User: The target is a fungal-type protein kinase domain-containing protein from Agaricomycetes, possibly just one domain of it.

Target sequence: MPYDPTIQTEAQYVDNLGSSATEDKFHATYNGILAHWFPTSRGYIIDHQEPEYIIVRHAGGYRNPLLIVELKRPSKWTAAGQNEVLDDLQTYIEGQFKPTQYNTIYGVGGIGLYWMVCKMEKSGGPQPTLVLDWQNNIASDASYTQFQTIANLVYNII

Starting minibinder, 64 residues: SKPGKDMTPEEKAEVRAKFQAKTEYFKGMIRAYAENKGIPESEMLKDIAEVKAYLQKKLEKALQ

A model of the two together, with the target as the first chain:
Amino acid sequence: MPYDPTIQTEAQYVDNLGSSATEDKFHATYNGILAHWFPTSRGYIIDHQEPEYIIVRHAGGYRNPLLIVELKRPSKWTAAGQNEVLDDLQTYIEGQFKPTQYNTIYGVGGIGLYWMVCKMEKSGGPQPTLVLDWQNNIASDASYTQFQTIANLVYNII
Amino acid sequence: SKPGKDMTPEEKAEVRAKFQAKTEYFKGMIRAYAENKGIPESEMLKDIAEVKAYLQKKLEKALQ
Repeated sequence: MPYDPTIQTEAQYVDNLGSSATEDKFHATYNGILAHWFPTSRGYIIDHQEPEYIIVRHAGGYRNPLLIVELKRPSKWTAAGQNEVLDDLQTYIEGQFKPTQYNTIYGVGGIGLYWMVCKMEKSGGPQPTLVLDWQNNIASDASYTQFQTIANLVYNII
Repeated sequence: SKPGKDMTPEEKAEVRAKFQAKTEYFKGMIRAYAENKGIPESEMLKDIAEVKAYLQKKLEKALQ
């Protein structure tokens, strides 16, 4: 099932800005997508604490971070930028292991509309584990299906 | 982790070693990316330089 047409229209708008677009131009697209999967009606809060998004689930009186999103501008679609996103995700996820009760935190890296997913566990090694390799256009129908799989993994964190 | 001002010289040396190892790891990842895509390493020199600068900046911040 595709994303709402408004989300798709916003994604097309930012795609048309080209490779010189700044990171902030992508916040609305990512906000819409994250709100679709992690709505407050299901106990989630999207905490945008620049530079990253922290998806939090409130349950049983606890505030549990469980997904971190890090964005970079499209001009970072390079080998260096891909490694920098992963490094930033590692740093931010590690910073949330103390606040969260969960043993697993997922990371979404975005470079413009390109996206990937990794995860880390408290008991695991220091390197994030790849869950979904880089995909083009997070707002696409194909990406909707892939994110649905990712969202189900996140919903099942306990 | 503690601020750099509260670190012993030995703790600072360990942090520098960690960032040096991470630098070599990312250089290796960039070379592997280039091999996988059939890109000559000479075309990846800007990426390698960028990653080194990125990690040097993070090291400097960690030691403050």

Where do they meet?

Reply: Mainly along the target's helical stretch from A79 to E94, which includes the acidic E84, D87 and D88, with strand and loop residues nearby. Both binder helices face this site. All structures and binding effects here are computed and would need testing by experiment.

User: Say we engineer Y25N/D47Q into the binder. Gain, loss, or no real change in binding?

Reply: No real change is predicted. Binder position 25, in helix 1, loses its faint contact with target Q127. In helix 2, Q47 keeps the aspartate's hydrogen bonds to the backbone of target A79 and A80 and also rests against T78. The starting design stays.

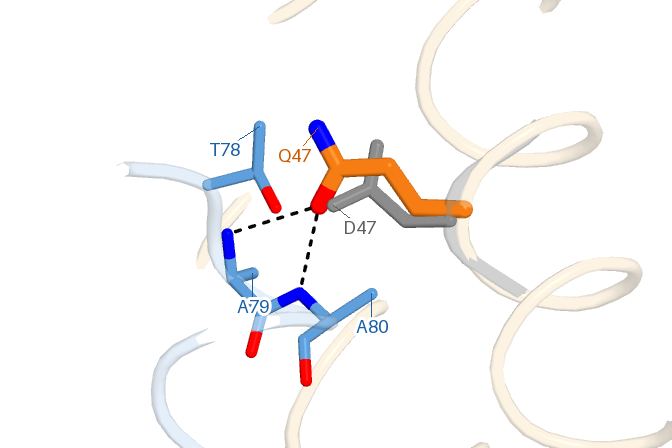
D47Q beside target T78, A79 and A80, with the old side chain gray, the new one orange and target residues blue. Each close-up shows one of several predicted models, with close polar atoms joined by dashes; only those that persist from model to model count as bonds in the text.

User: Would the Y25R/Q64A variant bind more weakly or more strongly?

Reply: Much more strongly, by prediction, making it the best design so far. Binder R25 hydrogen-bonds to target Q127, which tyrosine only grazed, although D47 loses its bonds to the target backbone. Position 64 makes no lasting contact either way. The long, hydrogen-donating arginine is the likelier contributor, but neither replacement is isolated. Both carry forward.

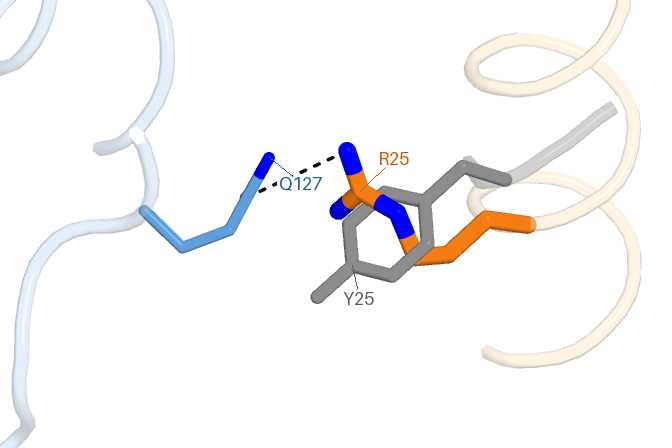
Y25R with target Q127.

User: If K58R were the only difference from the best design so far, would binding remain the same?

Reply: No, it is expected to decrease. Binder K58, in helix 2, forms a salt bridge with target D87 and a hydrogen bond with T91. Arginine keeps these and adds D88, but binder Y54 stops resting against D88. Perhaps the bulkier tip disturbs its neighbor.

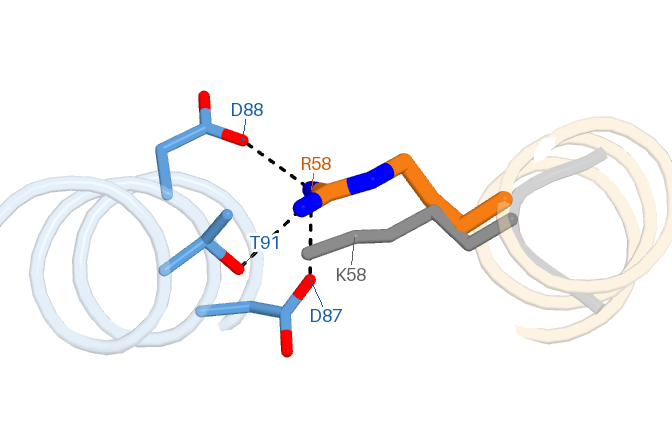
K58R with target D87, D88 and T91.

User: What about Y33F/E50F: gain, loss, or no real change?

Reply: A large predicted loss, with no reliable placement of the binder. Before, Y33 in helix 1 lies against target A79, and E50 in helix 2 pairs with target K76. The replacements remove a hydroxyl and a charge together, so this variant cannot apportion the loss.

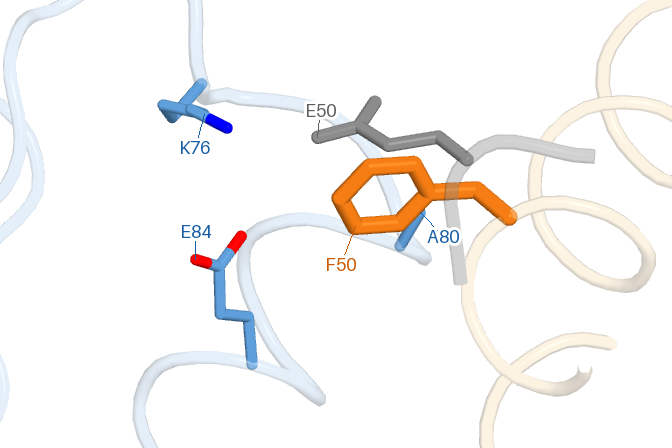
E50F with target K76, A80 and E84.

User: Would E50Y alone bind more weakly or more strongly?

Reply: Far more weakly, most likely, and the modelled arrangement becomes uncertain. Binder E50 sits near the like-charged target E84, but also touches A80 and bridges to K76. That salt bridge, which tyrosine cannot make, seems to outweigh any repulsion.

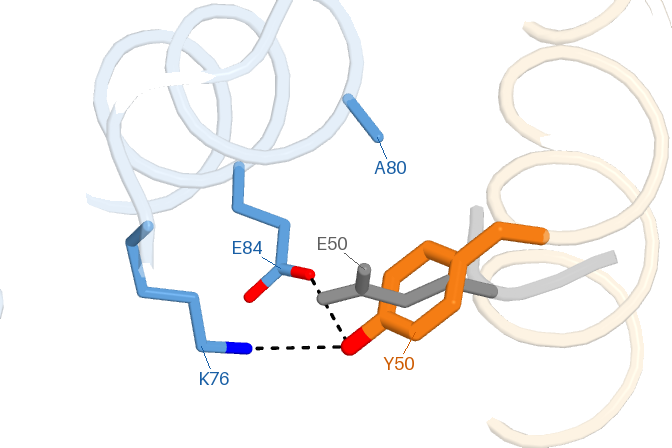
E50Y with target K76, A80 and E84.

User: With only Y54F, would binding hold steady?

Reply: No, it is predicted to fall sharply. Binder Y54, in helix 2, hydrogen-bonds to target D87, D88 and the backbone of E84. Phenylalanine lies against the same residues but makes none of those bonds. This acidic patch appears to need the hydroxyl as well as the ring.

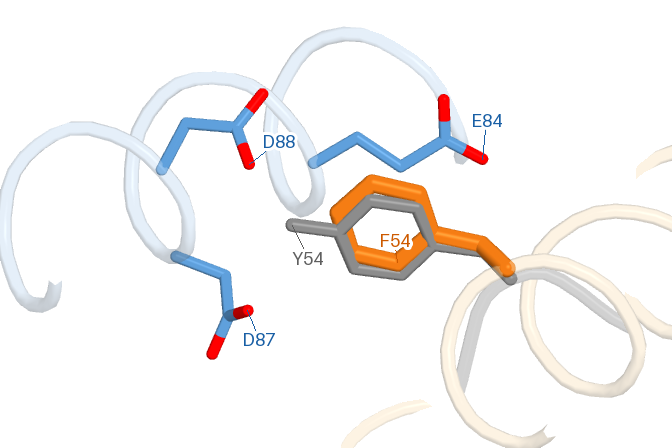
Y54F with target E84, D87 and D88.

User: Say we introduce R25S/Y33F. Gain, loss, or neither?

Reply: A large computed loss, with no dependable bound structure. Serine may be too short to reach target Q127 as binder R25 does, but the ring beside target A79 changes too, so the cause is unresolved.

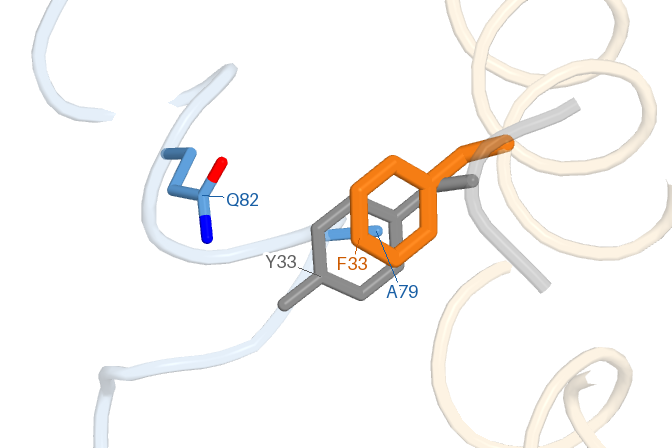
Y33F with target A79 and Q82.

User: Is Y33F by itself weaker or stronger?

Reply: Weaker, according to the prediction. Both rings lie against target A79, so the contacts don't explain it. The drop is smaller than with R25S/Y33F, suggesting that serine adds a cost there.

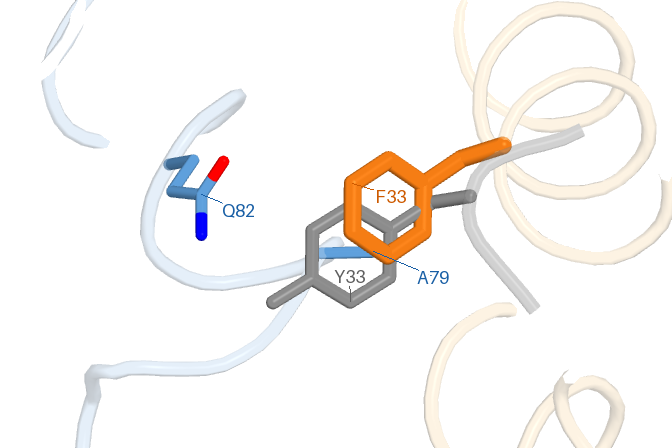
Y33F alone, with target A79 and Q82.

User: Would R25P/E50F leave binding the same?

Reply: No, a steep decrease is predicted, and the binder's position is unclear. The side chains that bond to target Q127 and K76 both go, and proline may also distort helix 1. Their separate effects are unknown.

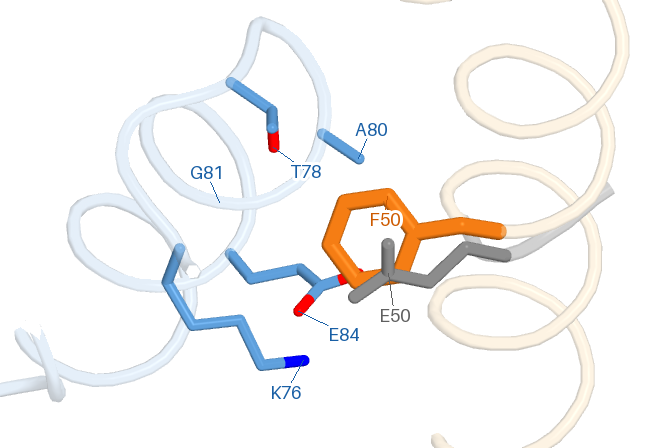
E50F overlaid on the earlier design's pose, with target K76, A80 and E84.

User: Suppose we make F26N. Gain, loss, or no real change?

Reply: A large predicted loss, leaving no trustworthy bound model. Binder F26, in helix 1, lies against target N83 and D87. Asparagine is polar and a poor helix former, and either trait might hurt here.

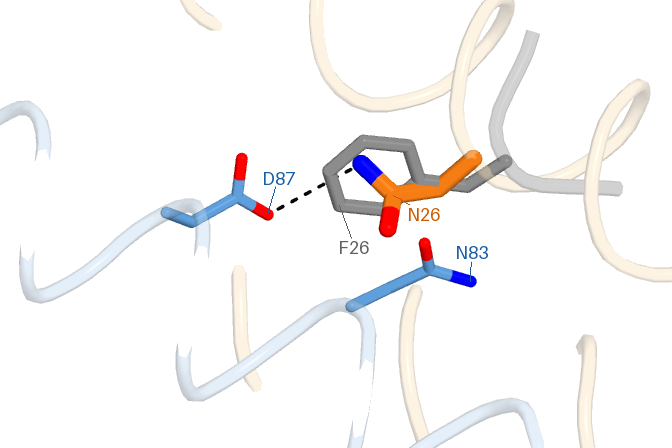
F26N with target N83 and D87.

User: Would D47E/Y54N bind more weakly or more strongly?

Reply: Much more weakly, most likely, with the modelled placement in doubt. Binder D47 touches target A80, while Y54 spans E84, D87 and D88. Asparagine probably lacks tyrosine's reach, though the longer acid at 47 may also contribute.

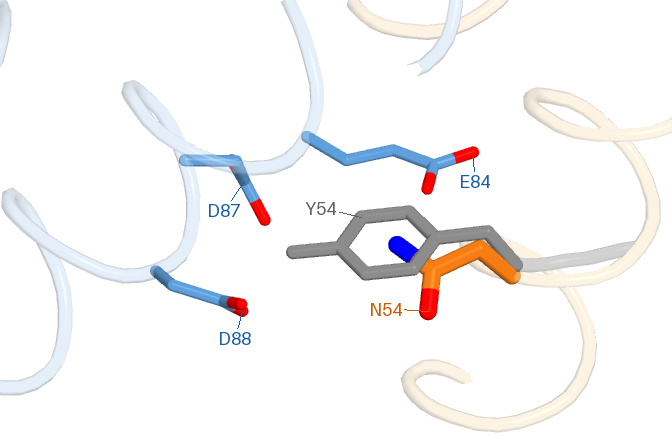
Y54N superimposed on the earlier design's pose, with target E84, D87 and D88.

User: If E50R were the sole difference, would binding stay the same?

Reply: No, it is expected to drop greatly, and no convincing complex emerges. A positive charge might suit target E84, but it would face K76, the glutamate's partner. As with tyrosine, losing that pairing seems costly.

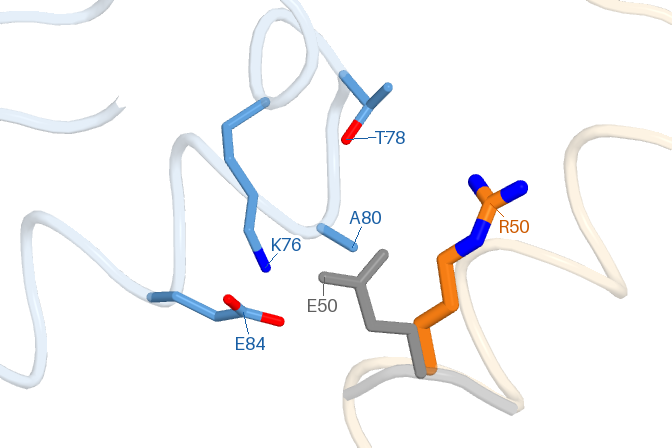
E50R with target K76, A80 and E84.

User: And M29F/E50L: gain, loss, or neither?

Reply: A large predicted loss. In helix 1, binder F29 settles against target A79 and N83, where methionine only brushed N83. L50, however, loses the K76 salt bridge and just skims A80 and E84. That fits the other replacements at 50, but leaves M29F's own effect unknown.

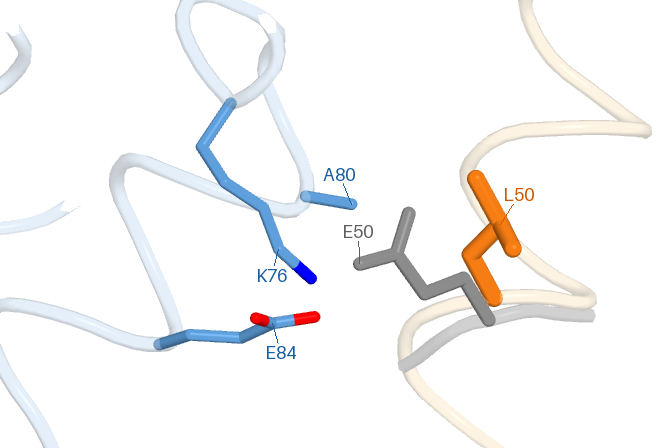
E50L with target K76, A80 and E84.

User: Is the Y54V/K58R variant weaker or stronger?

Reply: Far weaker, by prediction, with no reliable binding arrangement. Valine cannot reproduce binder Y54's hydrogen bonds to the acidic patch. K58R alone, beside target D87 and T91, costs less, so valine probably deepens the loss.

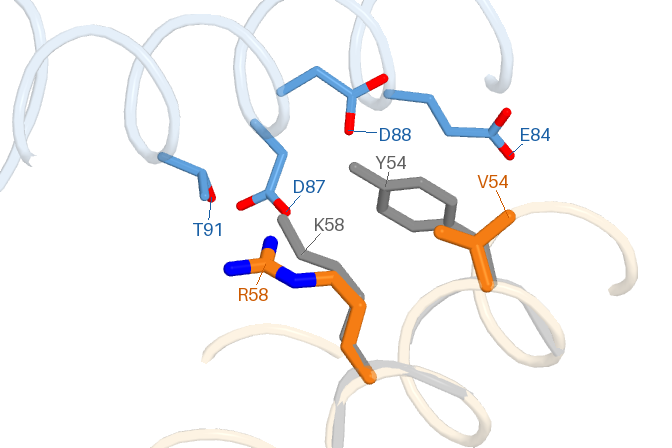
Y54V/K58R laid over the earlier design's pose, with target E84, D87, D88 and T91.

User: With just F26A, would binding remain the same?

Reply: No, it is predicted to increase, and F26A joins the best design so far. Alanine keeps contact with target N83 but leaves D87. Binder K18 gains a salt bridge with target E94, K22 hydrogen-bonds to Q90, and R25 nestles against Q127, while Y54 loses its hold on D87 and the E84 backbone. Removing the ring may let helix 1 settle differently. Unlike asparagine, alanine is nonpolar and favors helices.

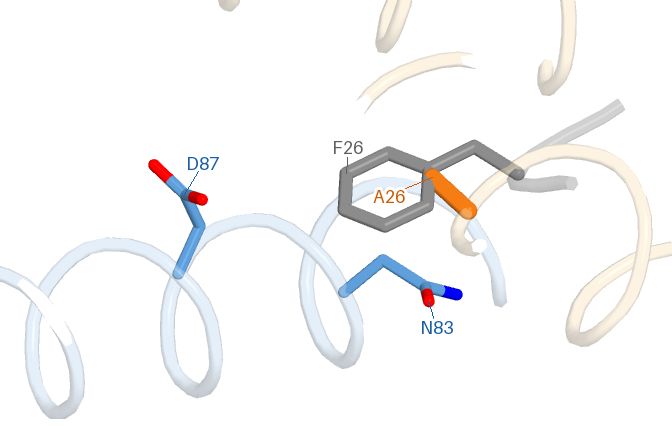
F26A with target N83 and D87.

User: Say we add R25N to that. Gain, loss, or no real change?

Reply: No real change is expected. Asparagine loses arginine's snug fit against target Q127 but keeps a hydrogen bond to it, suggesting that the bond matters more than the charge. R25 stays.

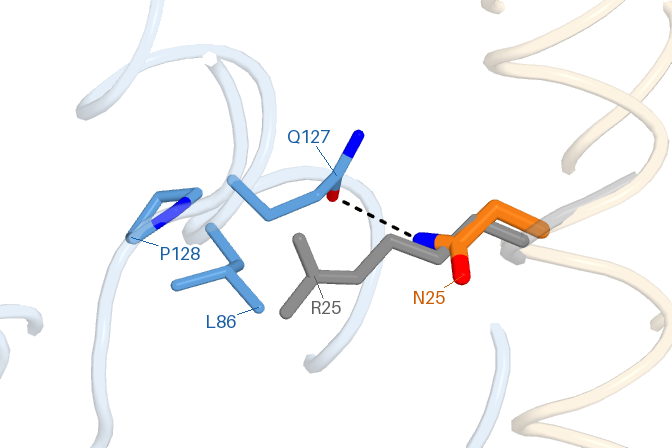
R25N with target L86, Q127 and P128.

User: Would Y54Q bind more weakly or more strongly?

Reply: Much more weakly, the prediction says. Binder Y54 now hydrogen-bonds to target K72 and D88 and lies against E84 and D88. Glutamine keeps only the E84 contact, and binder E50 and K58 lose their bonds to K76 and T91. The rigid, hydroxyl-tipped ring may steady helix 2.

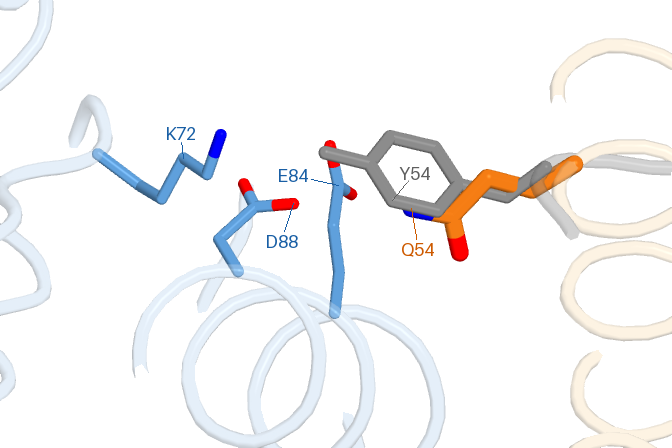
Y54Q with target K72, E84 and D88.

User: Which design is best overall?

Reply: Y25R/F26A/Q64A, which has a confidently modelled interface and is predicted to bind far better than the start.

Its sequence: SKPGKDMTPEEKAEVRAKFQAKTERAKGMIRAYAENKGIPESEMLKDIAEVKAYLQKKLEKALA

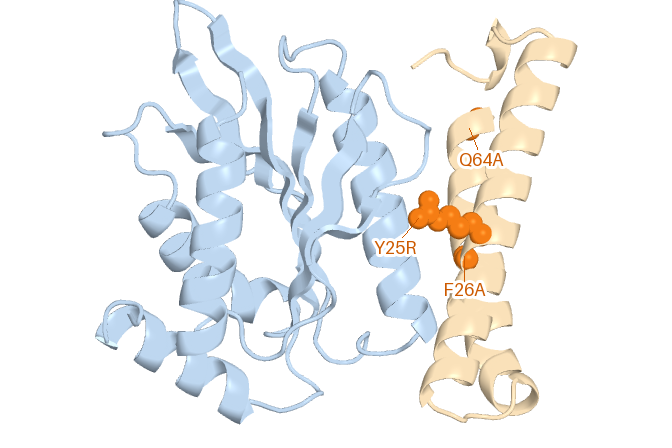
The whole final complex, with the target pale blue, the binder pale orange and side chains that differ from the start as orange spheres.

User: What does this target want from a binder?

Reply: On binder helix 2, the predictions favor glutamate at 50 for target K76, tyrosine at 54 for K72, E84 and D88, and lysine at 58 for D87, D88 and T91. D47 bonds to the backbone of target A79 and A80, as glutamine also can.

On helix 1, they favor arginine or asparagine at 25 to bond with target Q127, a small alanine at 26 against N83, and tyrosine at 33 beside A79. Binder K18 and K22, never varied, pair with target E94 and D87.

They argue against removing or reversing the charge at 50, replacing the tyrosine at 33 or 54, and putting asparagine at 26 or arginine at 58.